# Designing a minibinder against a Campylobacteraceae transposase-domain protein

The target is the transposase IS111A/IS1328/IS1533 N-terminal domain-containing protein from Campylobacteraceae.

Target sequence: MDEILLKNSIILKKSQSVNLNELFKTRSYSCMLGVDLSSKNVIVFYRDAKSRFISKDALRLEEMSKVVIKQSGRVVKEKLFFYNSEICSKALNLLKQSGWKCFFVM

Starting binder sequence: NIILFKIMIVESKMDKIVRQLSKLVGELQEAQRKHREDPGNIKYPIKIKIIQAQIRPLLKKLSKLSKEADRLKAEYSRLYN

Co-folded model of the target and the binder:
Amino acid sequence: MDEILLKNSIILKKSQSVNLNELFKTRSYSCMLGVDLSSKNVIVFYRDAKSRFISKDALRLEEMSKVVIKQSGRVVKEKLFFYNSEICSKALNLLKQSGWKCFFVM
Amino acid sequence: NIILFKIMIVESKMDKIVRQLSKLVGELQEAQRKHREDPGNIKYPIKIKIIQAQIRPLLKKLSKLSKEADRLKAEYSRLYN
């Protein structure tokens, strides 16, 4: 995850992994909470899955992020999503409208 | 009040690294922008890799200092809270 962040010019001065399996039955998502160089709270999701990312997945991602953010007690300023699959344009638009910055990873 | 002094020193070192990283990230973003504007110019991919190589050791040093600061803050809390 750190190299993926660096390749996209994203630097976290502090970060911690979030165990999504305790909250959600997911095998494809990784989550981190972090602080950037401007001291803003950031949440990062990485989806490692071959299946196409569709609108249902975008709704699930938003729901997971809301639960994690609420439990963290943080005021999160940035939501970052990294994916390595095809993505439906409708799903991508839903994420962008919800304030996500989305990054395709080879 | 030796622990608070040690915390202050570690946090001062971290602030210096954060400023160095902020400058390098700005340079990285500019090099990436120039590469997008001129994709055939090989100097920009080279410059990007050089800047990333400068960032990596600073991130490692920052992580170590952050862990040390956390350790000292925990020690302070045990003794005075």

All structures and binding effects described here come from computational prediction, not from laboratory measurement.

## 1. Val18Ile + Asp70Ser

With Val18Ile + Asp70Ser included, the binder is predicted to underperform the starting design, which is the initial reference. On the binder's first helix, Ile18 rests against target Lys13 as valine did. On the second helix, Ser70 gives up aspartate's salt bridge to target Lys14. That lost charge pair is the likelier cause, although the substitutions are not tested separately.

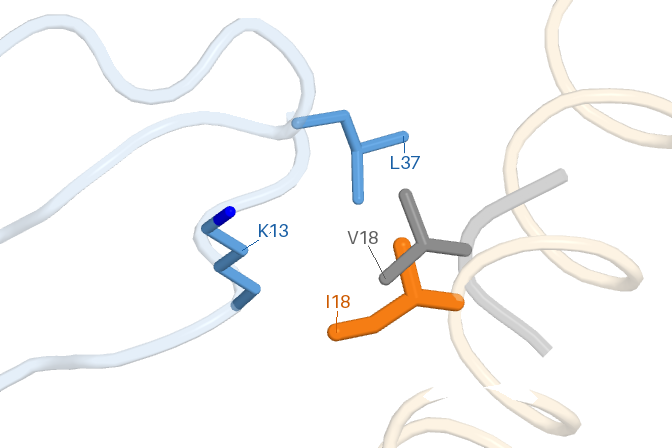
Val18Ile beside target Lys13 and Leu37, with the old side chain gray, the new one orange and target residues blue. Each close-up shows one of several predicted models, with close polar atoms joined by dashes; only those that persist from model to model count as bonds in the text.

## 2. Ile55Lys + Leu59Arg

For the complex, Ile55Lys + Leu59Arg is predicted to reduce affinity sharply. In the reference, these second-helix residues cover target Leu6 and Ile11, respectively. The variant cannot be placed reliably on the target, plausibly because two positive charges replace a hydrophobic patch.

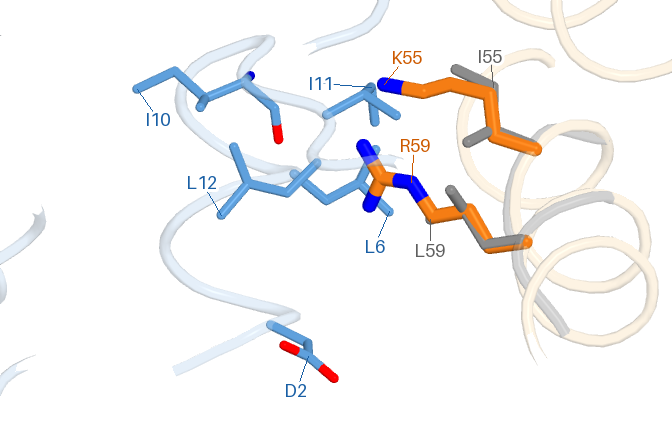
Ile55Lys + Leu59Arg laid onto the earlier pose, with target Leu6, Ile10 and Ile11.

## 3. Leu62Tyr + Asp70Glu

The computed verdict on Leu62Tyr + Asp70Glu is roughly neutral for binding. Tyr62 lies against target Lys13 as leucine did, and Glu70 preserves the salt bridge to target Lys14. Both second-helix positions seem to accept a larger side chain that does the same job. The reference stays.

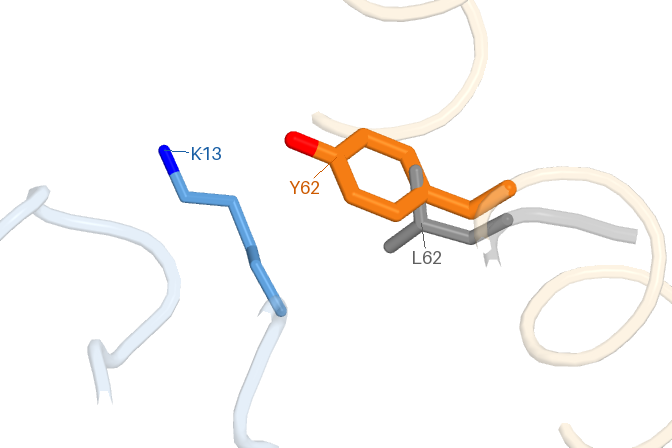
Leu62Tyr beside target Lys13.

## 4. Ala69Asp

The Ala69Asp mutant looks like an improvement in predicted binding. Alanine at this second-helix position has no consistent contact, whereas aspartate forms a salt bridge with target Lys14. A second carboxylate, next to the binder's Asp70, probably suits this positively charged stretch of strand. This design becomes the reference.

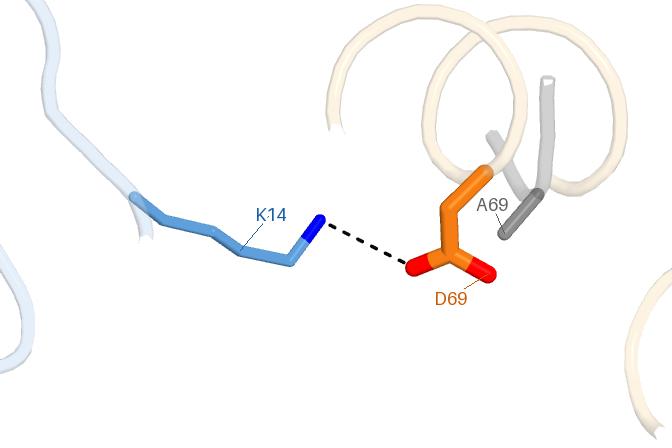
Ala69Asp beside target Lys14.

## 5. Ser22Asp + Leu62Glu

Introduced into the reference, Ser22Asp + Leu62Glu produces a large loss in predicted binding. First-helix position 22 only grazes target Leu37, before and after. Glu62 still leans on target Lys13 and adds a hydrogen bond to the backbone of Lys14.

Despite some new packing elsewhere, the binder loses the Asp69 salt bridge, Val18's contact with target Leu37 and Gln29's with target Ser9. An acid near a lysine, or an extra hydrogen bond, is no guarantee of a net gain.

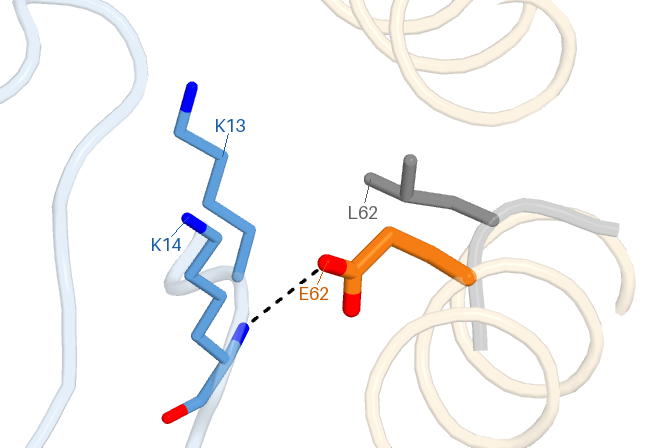
Leu62Glu beside target Lys13 and Lys14.

## 6. Ser22Asp + Leu28Phe

In the Ser22Asp + Leu28Phe variant, the binder's modelled hold on the target is much weaker. Phe28, on the first helix, keeps leucine's contact with target Ser9 and also reaches Lys7, while Asp22 again only skims target Leu37. These contacts do not explain the drop. Ser22Asp is a suspect because it also appears in design 5 and puts charge near a hydrophobic residue, but it is never tested alone.

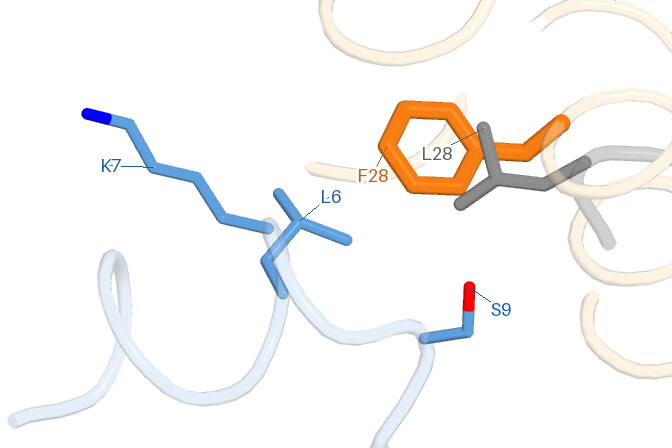
Leu28Phe beside target Leu6, Lys7 and Ser9.

## 7. Asp69Leu

As long as Asp69Leu is included, the binder is expected to bind less well than the reference. Leucine cannot form the salt bridge to target Lys14 and finds no lasting contact in its place. Together with design 4, this suggests that the position contributes through charge, with hydrophobic bulk no substitute.

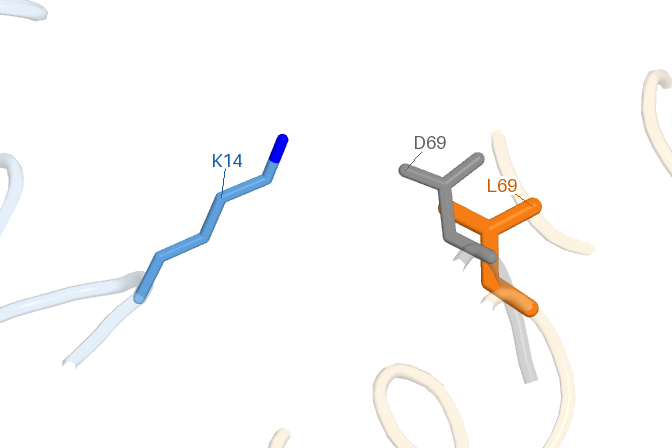
Asp69Leu beside target Lys14.

## 8. Gln52Ser + Arg56Glu

For the bound pair, Gln52Ser + Arg56Glu is an affinity-reducing change in the prediction. Both original second-helix residues pack against target Leu6, and Arg56 also forms a salt bridge with target Glu3. Neither replacement keeps a stable contact: serine is probably too short, and glutamate carries the same charge as Glu3.

The binder's Leu28 and Gln32 also lose contacts with the nearby target loop and helix. New contacts with target Ile11 and Lys13 do not compensate.

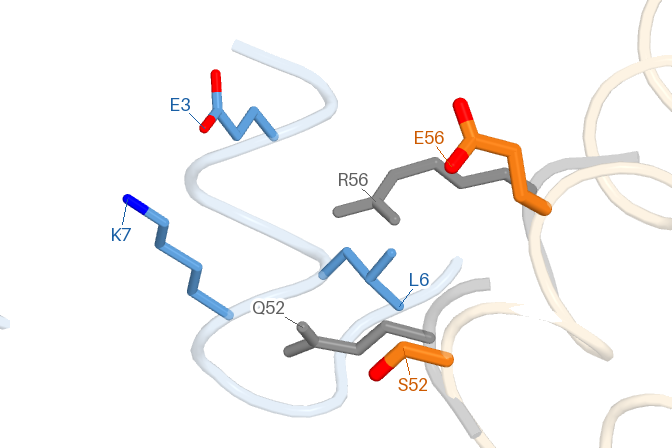
Gln52Ser + Arg56Glu beside target Glu3, Leu6 and Lys7.

## 9. Leu21His

The computed verdict on Leu21His is strongly destabilizing for binding. Leu21, on the first helix, packs against target Leu37. With histidine, the binder adopts a different pose, in which position 21 meets target Phe104. This single substitution suggests that the leucine pairing helps fix the binder in place and that a polar ring cannot stand in for it.

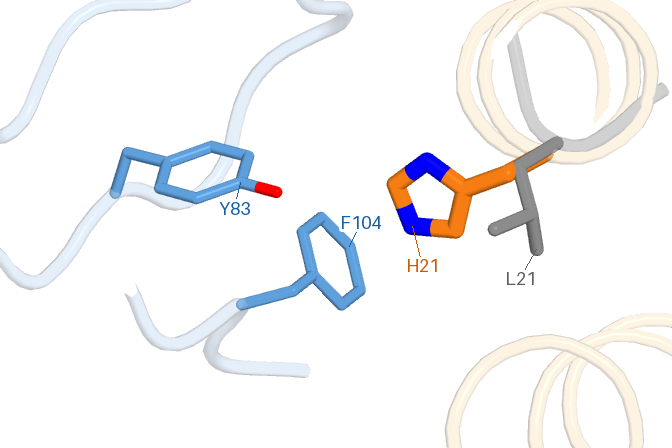
Leu21His with target Tyr83 and Phe104, the old binder laid onto the new pose.

## 10. Met14Phe + Gln32Lys

Honestly, Met14Phe + Gln32Lys looks like a wash for predicted binding. On the first helix, Met14 only brushes target Lys14, whereas Phe14 packs against both Lys13 and Lys14. Lys32 retains glutamine's hydrogen bonds to target Ser9 and the backbone of Lys7. The Asp69 salt bridge and packing by binder Val18 and Gln29 are lost, perhaps cancelling the gain. The reference stays.

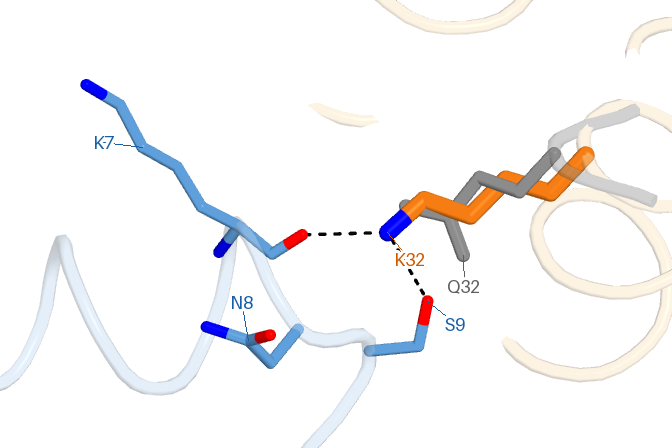
Gln32Lys beside target Lys7, Asn8 and Ser9.

## 11. Ile55Arg + Leu59Ile

Placed in the reference, Ile55Arg + Leu59Ile produces a severe loss in predicted binding. The original residues cover target Leu6 and Ile11, but the variant yields no trustworthy pose. Since leucine to isoleucine is conservative, suspicion falls on the positive charge at position 55, a feature shared with design 2. Neither design isolates it.

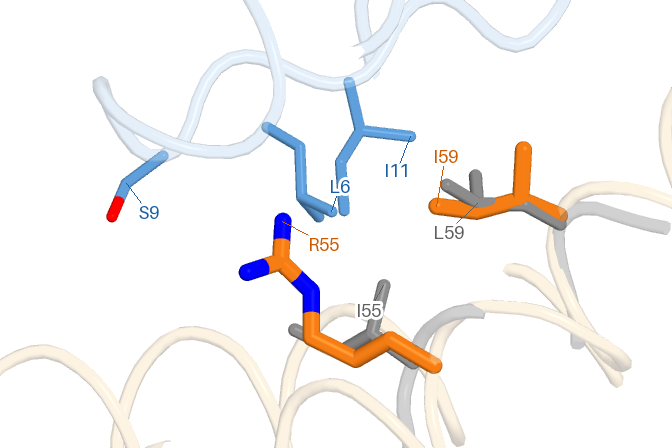
Ile55Arg + Leu59Ile with target Leu6, Ser9 and Ile11.

## 12. Val18Tyr

In the Val18Tyr variant, the binder's predicted grip is far weaker. Valine in the reference touches both target Lys13 and Leu37, but tyrosine keeps only Lys13. The Asp69 salt bridge disappears, as do Gln29's packing on target Ser9 and Gln32's hydrogen bond to the target backbone. Such scattered losses suggest that the ring is too bulky and shifts the binder.

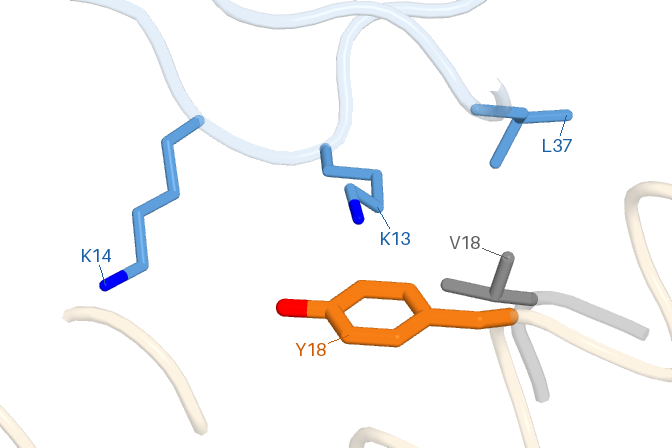
Val18Tyr beside target Lys13, Lys14 and Leu37.

## 13. Val18Ser + Arg56Thr

With Val18Ser + Arg56Thr in place, the binder is predicted to fall short of the reference. Ser18 hardly reaches target Lys13 and Leu37, and Thr56 loses both the Glu3 salt bridge and the Leu6 packing. Other contacts rearrange much as in design 8, which also removes Arg56. Both replacements appear too small to span the gap, though their shares of the loss are unknown.

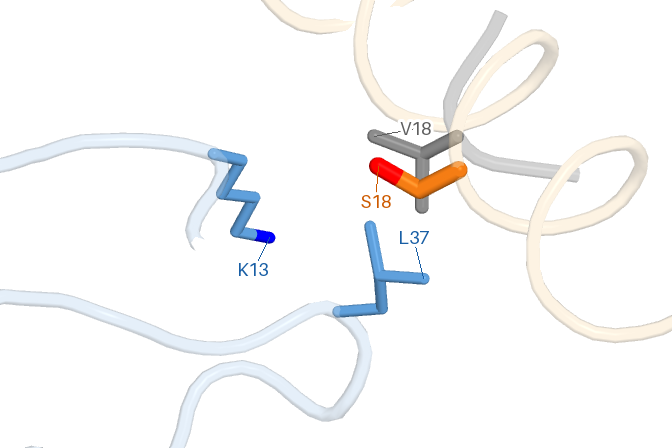
Val18Ser beside target Lys13 and Leu37.

## 14. Ile55Gln + Leu62Ile

In the modelled complex, Ile55Gln + Leu62Ile lowers affinity. Gln55 still touches target Leu6, now joined by binder Leu59, and Ile62 still touches target Lys13. The losses fall on the first helix, where Val25 leaves target Ile11, and Leu28 and Gln29 leave Ser9. Neutral glutamine may be less disruptive at position 55 than a charge, yet still a poorer partner for leucine than isoleucine is.

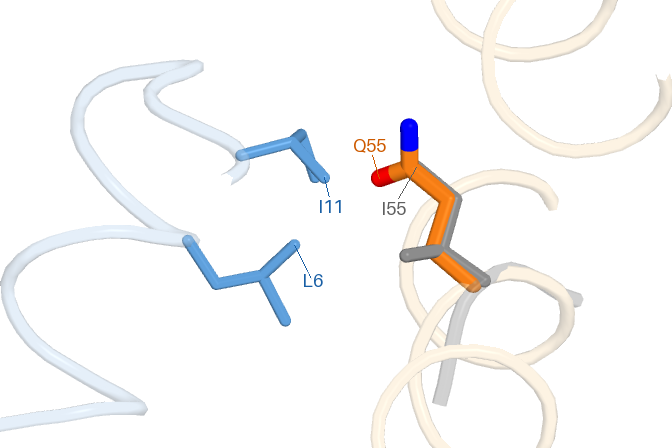
Ile55Gln beside target Leu6 and Ile11.

## 15. Phe5Asn + Val25Lys

The computed verdict on Phe5Asn + Val25Lys is stabilizing for binding. Both sit on the first helix, where position 5 has no regular target contact in either form. Val25 packs against target Ile11, while Lys25 reaches both Ile11 and Leu37, presumably using its long hydrocarbon stem. That makes it the likelier contributor, though it is not isolated.

Binder Ile55 takes over from Leu59 against target Ile11, and Val18 leaves Leu37. The Asp69 salt bridge is also lost, so the gain does not rely on it. Both substitutions enter the reference.

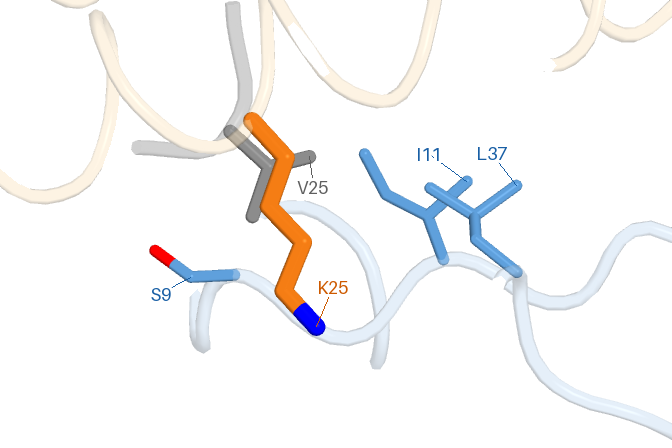
Val25Lys beside target Ser9, Ile11 and Leu37.

## 16. Ile51Thr + Ser66Asn

The Ile51Thr + Ser66Asn mutant looks like a step forward in predicted binding. On the second helix, position 51 makes no persistent contact before or after. Ser66 scarcely touches target Lys14, but Asn66 packs against it and hydrogen-bonds to the backbone of Lys13. The longer amide seems well suited to this exposed strand, although Thr51 may also contribute. Binder Gln32 loses its hydrogen bond to target Ser9. Both substitutions are kept.

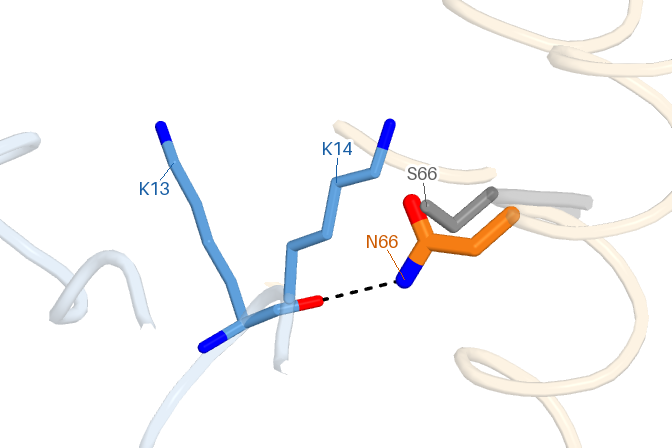
Ser66Asn beside target Lys13 and Lys14.

## What this target wants from a binder

Design 16 is the best overall, carrying Phe5Asn + Val25Lys + Ile51Thr + Ser66Asn + Ala69Asp. Its interface is modelled with confidence, and its predicted binding is far better than that of the start.

Final binder sequence: NIILNKIMIVESKMDKIVRQLSKLKGELQEAQRKHREDPGNIKYPIKIKITQAQIRPLLKKLSKLNKEDDRLKAEYSRLYN

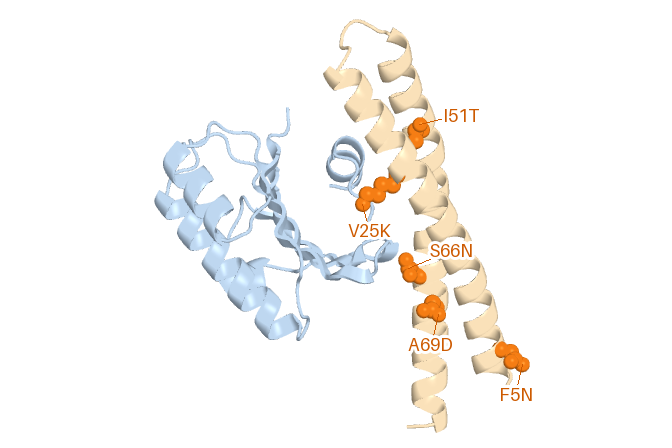
The final complex, with the target pale blue, the binder pale orange and side chains that differ from the start as orange spheres.

The predictions favor hydrocarbon cover for target Leu6, Ile11 and Leu37, supplied by binder Leu21, Ile55 and the stem of Lys25. Against target Lys13, they favor a compact nonpolar residue at binder position 18 and leucine at 62, where tyrosine also appears tolerated.

Around that core, the favored binder has Arg56 paired with target Glu3 and an acid at position 70 paired with target Lys14. Asp69 helps when introduced, though its salt bridge is absent from the final model. Binder Gln32 and Asn66 hydrogen-bond to the target backbone, while Gln52 and Leu28 pack against target Leu6 and Ser9, respectively.

The predictions disfavor histidine at binder position 21 and tyrosine at 18. On the less direct evidence of paired substitutions, they also argue against charged or polar residues at 55, aspartate at 22, and removing the charged partners of target Glu3 and Lys14.